# An antibody Fv against a SnoaL-like domain protein

A glutamate sits in a loop of this SnoaL-like domain protein from Rhodobacterales, hydrogen-bonded to the starting antibody's CDR-H3. The light chain lies mainly along a neighbouring helix rich in charged residues. All structures and binding changes here come from a computational model, not from experiment.

Target: MTTERARRVEWMAKEHAAAWSEGASQKIAELFAEHGTISVNGGEPHVGRAAIGENAKELLATFPGLVVHCRETRHAGDRAVFIWTLEGNHAETGNFVSLAGWHEWELNDDMQVKRCCGFFDAGDLERQIKGK

Starting design: VH: QVQLVQSGAEVKKPGASVKVSCKASGYDFTRNYMHWVRQAPGQGLEWMGETYTGTGAATYNEKFKGKATMTRDTSTSTAYMELSSLRSEDTAVYYCTIFMRFTDGASYWGQGTLVTVSS VL: DIVMTQTPLSLSVTPGQPASISCRSSQSSQFLGVFDELEWYLQKPGQSPKLLIYKASDRASGVPDRFSGSGSGTDFTLKISRVEAEDVGVYYCFQYKASSSTFGQGTKLEIK

Modelled complex:
């Protein structure tokens, strides 16, 4: 049985994946609240839409033409999980990469992400970039 | 071995345009970003912009938007940087460069092209 | 725009003594929470710039181990454990970003 909130979370995740696949860094940042944050693999958070958009542009430039798929979503109250896959070719090495990972979202009352933690295997990404 | 060879020095009058070439060899030219950097006499390095040579997509330092045009020709493995509406302040050495951080842990620079704009 | 501030702008060092150069960015250099998009270059007199350090701390190919980089986020340091005569030149930090990349102002290193 799907609730209204579950449908909204799934729609948000699919739109976000599409924004990544379109290379639309402004749309990527618009998922977030104005002062929302994203941290990746426990690193330093990017604070605010401008910083989040710049972080997105960096990944898009590193993997020209990357594609992100929404695989699953889950939610409980104001928390959600967005399970994704990402694939593309590295700009310098040309090697194909294929990653699986997830985002943990905290949502505000307007259904914007106020805090995101992203996770994936960074060592595996570097091995794939180098072709090993 | 990776090599970047630039066109020769140029002398221009204010208001003219200049097009500097950078011929690349020793790697797959359609991969990586070609960067352009200038250095006015006695001054520091200034990043001007870059082109992803696989698609021709260019990103410019805001200071040079509308003034610089960065292109490439994949059939000759040559990148170009054109600077329009030249002023005496545009007198500088212009470098092309690529970075091979994951391949070599190195950067490769052209020899530099002196552009002199005399008032 | 990103502002890169180097200190000092000029440094005069007795051969064999250490040197330290600082670089501060107005914007974090982190990529994916795993490394910093921050580099150090040396431009010797009359030459093109040469990469010394990438990813804030990795020495470029052929660079002596007396050169080391450290720091993360917005604050970075280049150290030379024992300065040699061949180290004379101008040192630049460089932050690369997809929308804008920026050099610091440069630090001129001279031998006393």
């Amino acid at each position: 049985m799907t609730t209204e909130r579950a449908r909204r979370v799934e729609w948000m995740a699919k739109e976000h994946a599409a924004a990544w696949s379109e290379g639309a860094s402004q749309k990527i940042a618009e998922l977030f609240a104005e002062h929302g944050t994203i941290s990746v693999n426990g690193g330093e958070p990017h604070v605010g839409r401008a910083a989040i958009g710049e972080n997105a542009k960096e990944l898009l430039a590193t993997f020209p033409g990357l594609v992100v798929h929404c695989r699953e979503t889950r939610h409980a109250g104001d928390r959600a999980v967005f399970i994704w896959t990402l694939e593309g070719n590295h700009a310098e090495t040309g090697n194909f990469v294929s990653l699986a990972g997830w985002h943990e979202w905290e949502l505000n009352d307007d259904m914007q992400v106020k805090r995101c933690c992203g996770f994936f295997d960074a060592g595996d990404l570097e091995r794939q970039i180098k072709g090993k | 071995q990776v090599q970047l060879v630039q066109s020769g020095a140029e002398v221009k009058k204010p208001g003219a345009s200049v097009k500097v070439s950078c011929k690349a060899s020793g790697y797959d030219f359609t991969r990586n970003y070609m960067h352009w950097v200038r250095q006015a006499p006695g001054q520091g390095l200034e990043w001007m912009g870059e082109t992803y040579t696989g698609t021709g997509a260019a990103t410019y330092n805001e200071k040079f938007k509308g003034k610089a045009t960065m292109t490439r020709d994949t059939s000759t493995s040559t990148a170009y940087m054109e600077l329009s509406s030249l002023r005496s302040e545009d007198t500088a050495v212009y470098y092309c460069t690529i970075f091979m951080r994951f391949t070599d842990g190195a950067s490769y620079w052209g020899q530099g092209t002196l552009v002199t704009v005399s008032s | 725009d990103i502002v890169m501030t180097q200190t000092p702008l000029s440094l005069s060092v007795t051969p064999g003594q250490p040197a330290s150069i600082s670089c501060r960015s107005s914007q974090s250099s982190q990529f994916l929470g795993v490394f910093d998009e921050l580099e150090w270059y040396l431009q010797k007199p009359g030459q093109s710039p040469k990469l010394l350090i990438y990813k804030a701390s990795d020495r470029a190919s052929g660079v002596p181990d007396r050169f080391s980089g450290s720091g993360s986020g917005t604050d970075f340091t280049l150290k030379i454990s024992r300065v040699e005569a061949e180290d004379v030149g101008v040192y630049y930090c460089f932050q690369y970003k997809a929308s804008s990349s920026t050099f610091g102002q440069g630090t001129k290193l001279e031998i006393k």

Numbering is sequential along each chain. Antibody residues are labelled heavy-chain or light-chain, and all others belong to the target. Each mutant is compared with the working design, the best so far.

## The CDR-H3 tip and the light-chain loops

With heavy-chain Phe102 to Pro, the Fv is predicted to bind much more weakly. The phenylalanine lies against His90, Glu92 and Ile129, and its backbone hydrogen-bonds to Glu92. Proline lacks both the aromatic ring and an amide hydrogen, which may be why the model cannot place this mutant reliably.

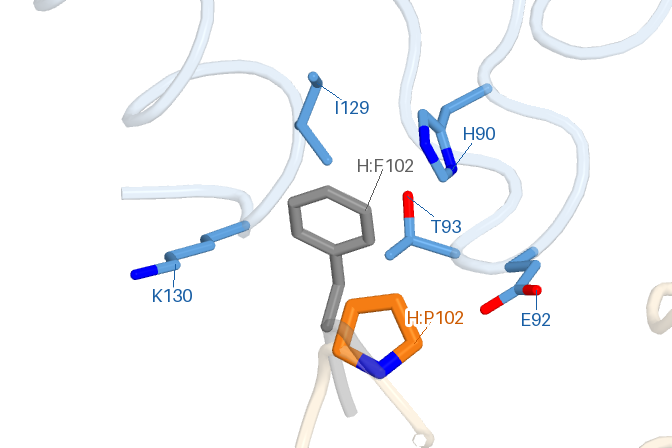
Heavy-chain Phe102 to Pro near His90, Glu92 and Ile129, with the old side chain gray, the new one orange and target residues blue. Each close-up shows one of several predicted models, with close polar atoms joined by dashes; a bond that most other predictions lack is treated as absent in the text.

Light-chain Gln30 to Asp, together with light-chain Tyr96 to Lys, is predicted to tighten binding. The aspartate gives up the glutamine's hydrogen bond to the Glu44 backbone, and the lysine, like the tyrosine, only grazes Glu58. A positive charge near that glutamate could help, but the contacts do not explain the gain. Both substitutions enter the working design.

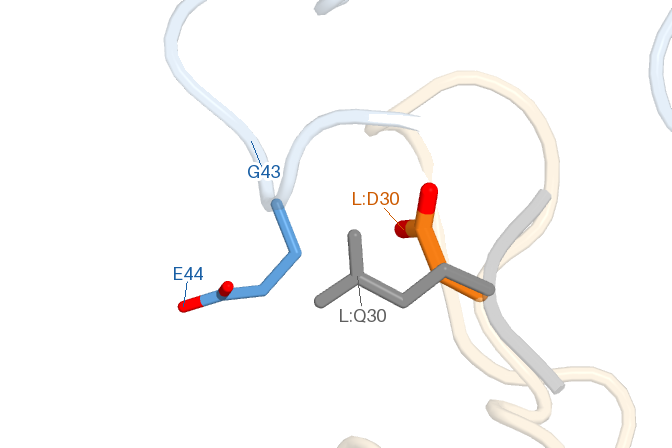
Light-chain Gln30 to Asp beside Gly43 and Glu44.

## Around the target's Glu92

The mutant combining heavy-chain Arg31 to Lys and Thr103 to His is predicted to bind far more weakly. The lysine loosens the arginine's contact with Gly94. The histidine rests on Thr93 but loses the threonine's backbone and side-chain hydrogen bonds to Glu92, and a new salt bridge from heavy-chain Arg101 to Glu92 apparently cannot compensate.

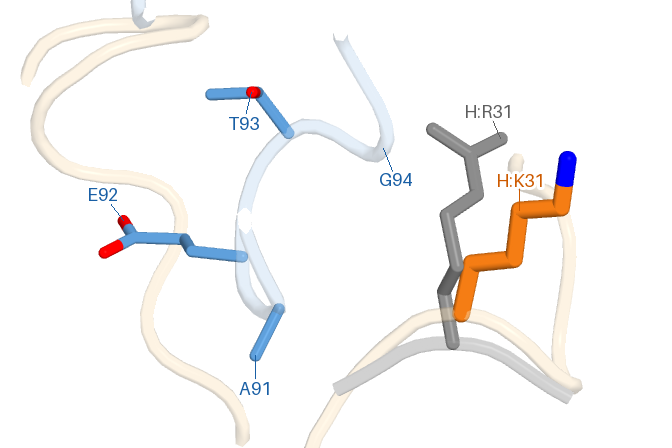
Heavy-chain Arg31 to Lys beside the loop from Ala91 to Gly94.

For heavy-chain Arg101 to Ser plus Thr103 to Val, predicted binding is much weaker. Both positions keep their backbone bonds to Glu92. Valine has threonine's shape without its hydroxyl, so the side-chain bond disappears. That is a plausible cause, although the arginine's removal may also count.

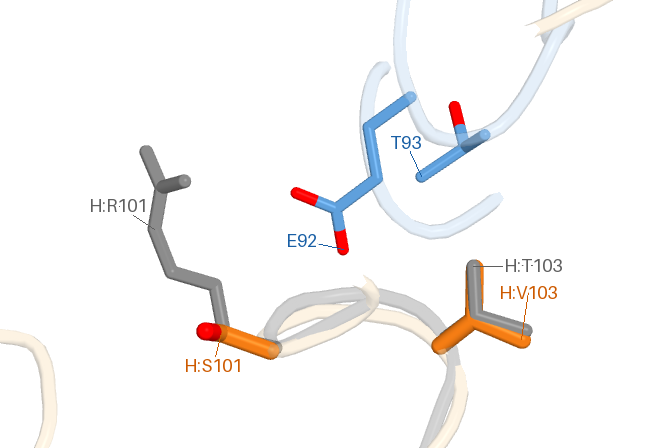
Heavy-chain Thr103 to Val and Arg101 to Ser near Glu92 and Thr93.

A mutant with heavy-chain Asn32 to Gly, Tyr33 to His, Met100 to Phe and Phe102 to Tyr is predicted to bind more tightly. The glycine preserves the backbone bond to Ala91, and the histidine keeps the bond to the Ala61 backbone. The new phenylalanine presses on Glu92, which methionine hardly reached, while the tyrosine adds Thr93 to the old ring's contacts. Closer enclosure of this loop may be the benefit, though no substitution can be credited alone. All four are carried forward.

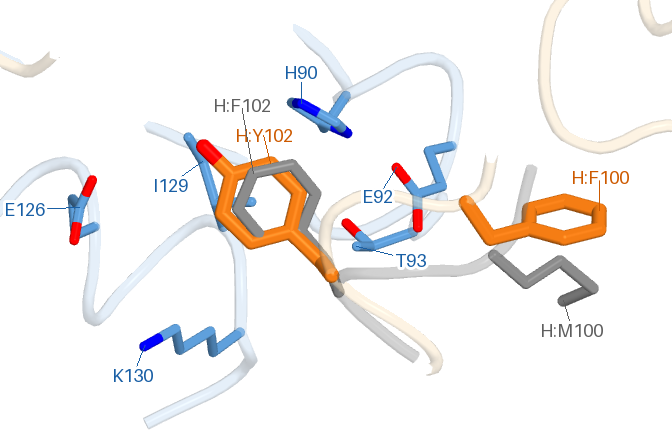
Heavy-chain Phe102 to Tyr and Met100 to Phe among His90, Glu92, Thr93, Ile129 and Lys130.

## Light-chain CDR-L2 and CDR-L1

Light-chain Ser57 to Thr leaves predicted binding essentially unchanged. Neither residue makes lasting contact with the target, so the extra methyl has little to act on. Serine stays.

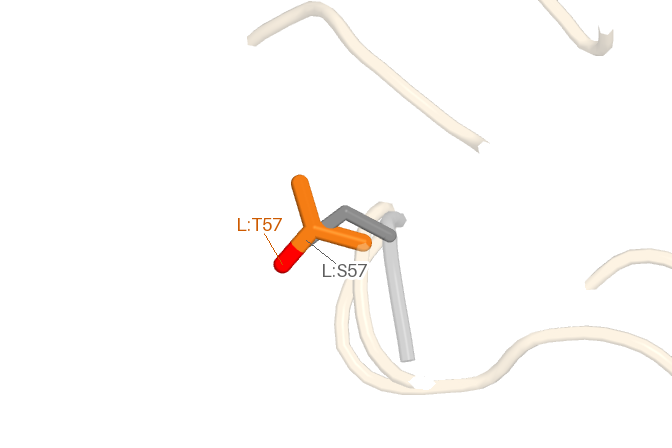
Light-chain Ser57 to Thr, with no target residue near enough to draw.

With light-chain Glu37 to Pro, the Fv is predicted to bind about as well as before. Proline removes a negative charge beside Glu58, but light-chain Gln27 and Ser28 lose their contacts with Ala51, Glu44 and His46. The effects may cancel, and the working design is unchanged.

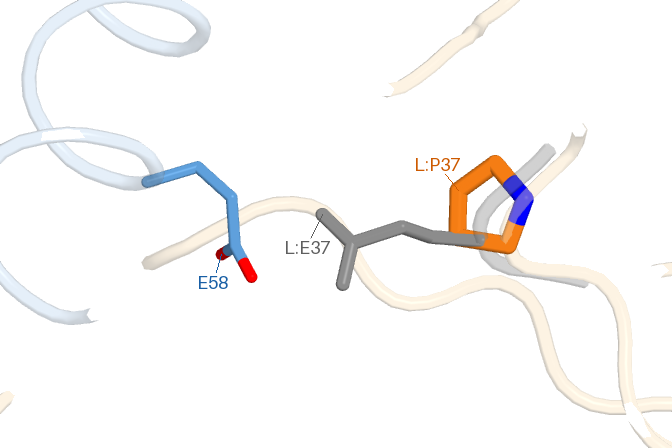
Light-chain Glu37 to Pro near Glu58.

## The heavy-chain loops and their surroundings

Heavy-chain Tyr102 to Leu is predicted to weaken binding sharply. The backbone still bonds to Glu92, but the packing against His90, Glu92, Thr93, Ile129 and Lys130 is gone. Leucine is hydrophobic too, so this surface seems to need the breadth of an aromatic ring.

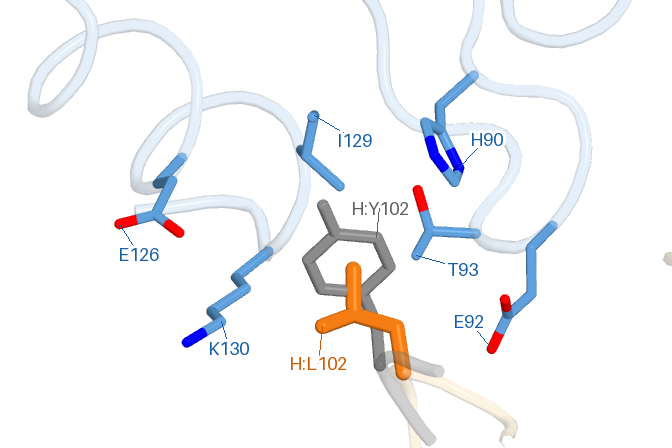
Heavy-chain Tyr102 to Leu among His90, Glu92, Ile129 and Lys130.

Combining heavy-chain Arg31 to Tyr, Gly32 to Ser and Tyr52 to Ser with light-chain Asp30 to Phe gives a mutant predicted to bind much more weakly. The original residues hold Glu92 and Gly94, Ala91, Pro64, and Gly43 to His46. The mutant docks differently, with the new heavy-chain residues near Arg8, Trp11 and Glu15 and the phenylalanine out of contact. Removing so many footholds together probably costs it the original pose.

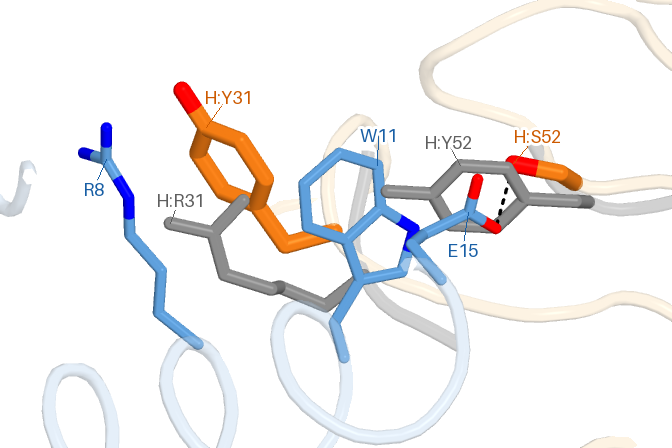
Heavy-chain Arg31 to Tyr and Tyr52 to Ser near Arg8, Trp11 and Glu15, with the old binder laid onto the new pose.

Heavy-chain Thr103 to Lys, on its own, is predicted to bind far more weakly. Lysine might seem a natural partner for Glu92, yet it forms no salt bridge and keeps only the backbone bond. Heavy-chain Gly32, Phe100 and Arg101 also lose contacts with the loop. As with histidine and valine, the threonine's hydroxyl bond is missing, which suggests that its placement matters more than charge.

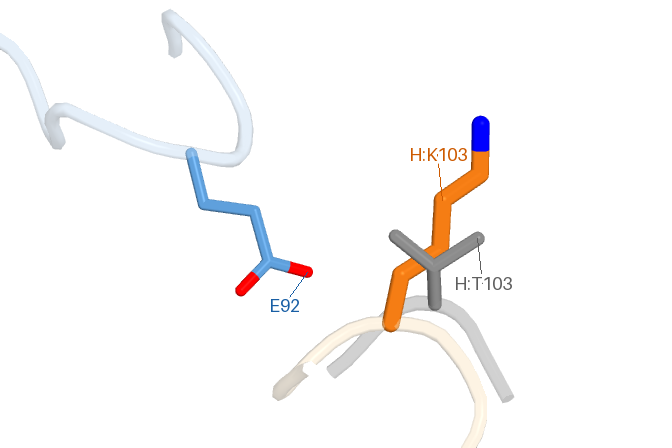
Heavy-chain Thr103 to Lys beside Glu92.

Predicted binding falls steeply when heavy-chain Arg31 to Lys accompanies light-chain Ser28 to Gln. The lysine stays on Glu92 but trades Gly94 for Thr93. The glutamine still touches Glu44, without the serine's hydrogen bond to its backbone or contact with His46, and light-chain Asp30 lets go of the same loop. Either substitution could be responsible.

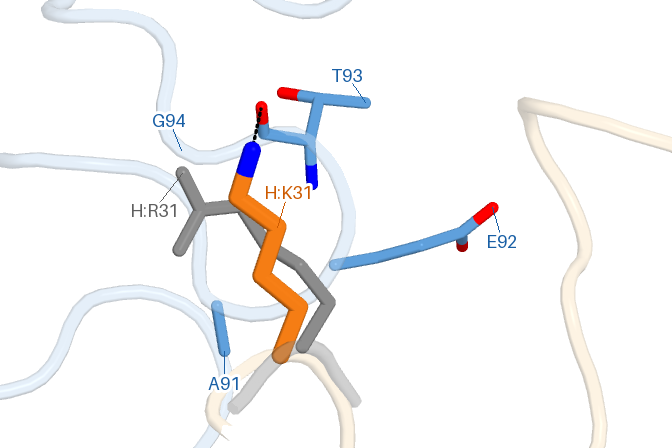
Heavy-chain Arg31 to Lys near Glu92, Thr93 and Gly94.

## The target's helices and adjoining loops

The mutant carrying heavy-chain Tyr52 to Gln and light-chain Phe35 to Tyr, Glu37 to Asp and Ser99 to Arg is predicted to bind much more weakly. The arginine replaces the serine's hydrogen bonding to Glu54 with a bond to that residue's backbone and salt bridges to Glu54 and Glu58. The tyrosine reaches Glu126, and the aspartate withdraws from Glu58. However, the glutamine loses the ring's packing on Pro64 and Ala91, and heavy-chain Arg31 and His33 shed contacts. These losses may outweigh the new ion pairs.

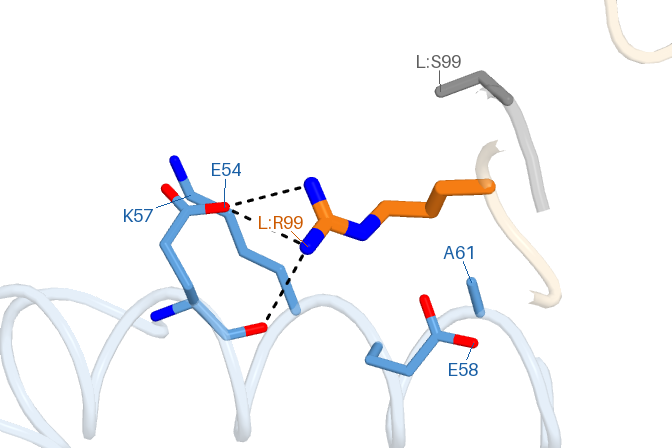
Light-chain Ser99 to Arg near Glu54, Lys57, Glu58 and Ala61, with the old binder laid onto the new pose.

Heavy-chain Tyr102 to Phe with light-chain Gly33 to His is predicted to weaken binding greatly. The phenylalanine retains His90, Ile129 and Lys130 but no longer packs against Glu92 or Thr93. The histidine bonds to the Asn41 backbone, which glycine barely approaches. Since phenylalanine served in earlier designs, bulk in place of the glycine may share the blame.

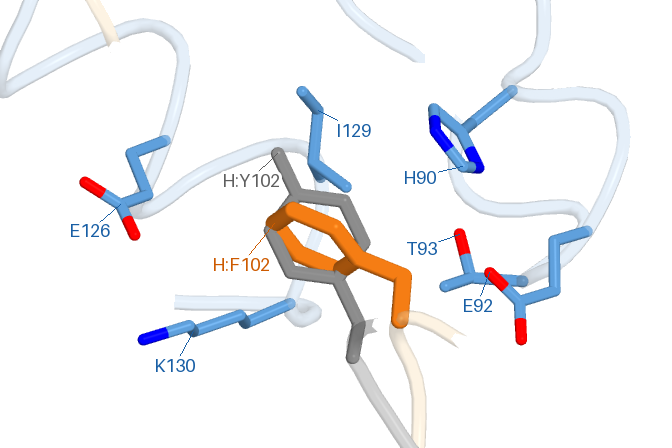
Heavy-chain Tyr102 to Phe among His90, Glu92, Thr93, Ile129 and Lys130.

With light-chain Glu37 to Asn, the Fv is predicted to bind more tightly. The neutral amide only brushes Glu58, removing the like-charge pairing, and light-chain Lys55 regains a salt bridge to Glu126. That bridge also appears in weaker mutants, so relief of repulsion is the likelier reason. Proline removed the charge too, but asparagine spares the light-chain Gln27 and Ser28 contacts. The substitution is kept.

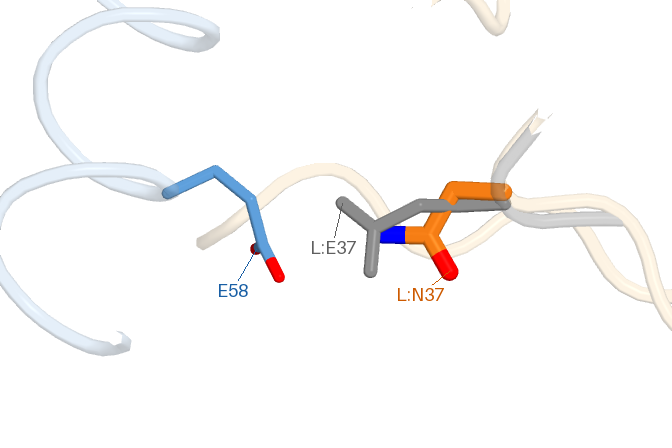
Light-chain Glu37 to Asn near Glu58.

## The complete interface

This last mutant is the best design, with a confidently modelled interface and much tighter predicted binding than the start. It carries heavy-chain Gly32, His33, Phe100 and Tyr102, and light-chain Asp30, Asn37 and Lys96.

Final design: VH: QVQLVQSGAEVKKPGASVKVSCKASGYDFTRGHMHWVRQAPGQGLEWMGETYTGTGAATYNEKFKGKATMTRDTSTSTAYMELSSLRSEDTAVYYCTIFFRYTDGASYWGQGTLVTVSS VL: DIVMTQTPLSLSVTPGQPASISCRSSQSSDFLGVFDNLEWYLQKPGQSPKLLIYKASDRASGVPDRFSGSGSGTDFTLKISRVEAEDVGVYYCFQKKASSSTFGQGTKLEIK

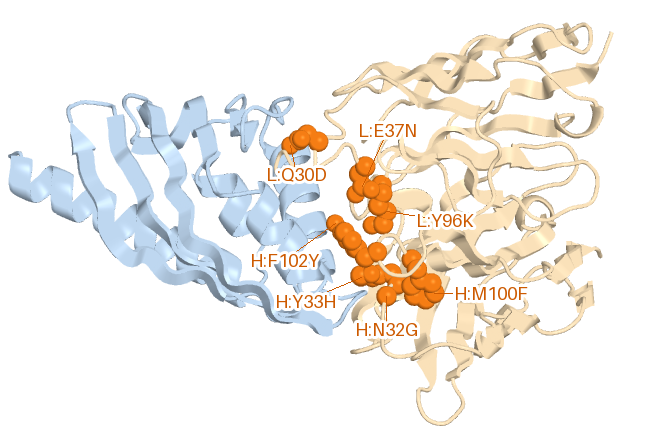
The final complex, with the target pale blue, the binder pale orange and side chains that differ from the start as orange spheres.

The predictions favor a close hold on Glu92, through the backbone of heavy-chain positions 101 to 103 and the hydroxyl of heavy-chain Thr103. Heavy-chain position 102 needs an aromatic ring against His90, Ile129 and Lys130, and the final tyrosine also hydrogen-bonds to Glu126. Near Glu58, they favor a neutral amide at light-chain position 37, with light-chain Lys96 forming a salt bridge in the final model. Heavy-chain Arg31 and Tyr52 and light-chain Ser28 and Gly33 look worth keeping, although each was changed only in combination. Avoid proline or leucine at heavy-chain 102, loss of the hydroxyl at heavy-chain 103, acid facing Glu58, and salt bridges gained at the expense of packing.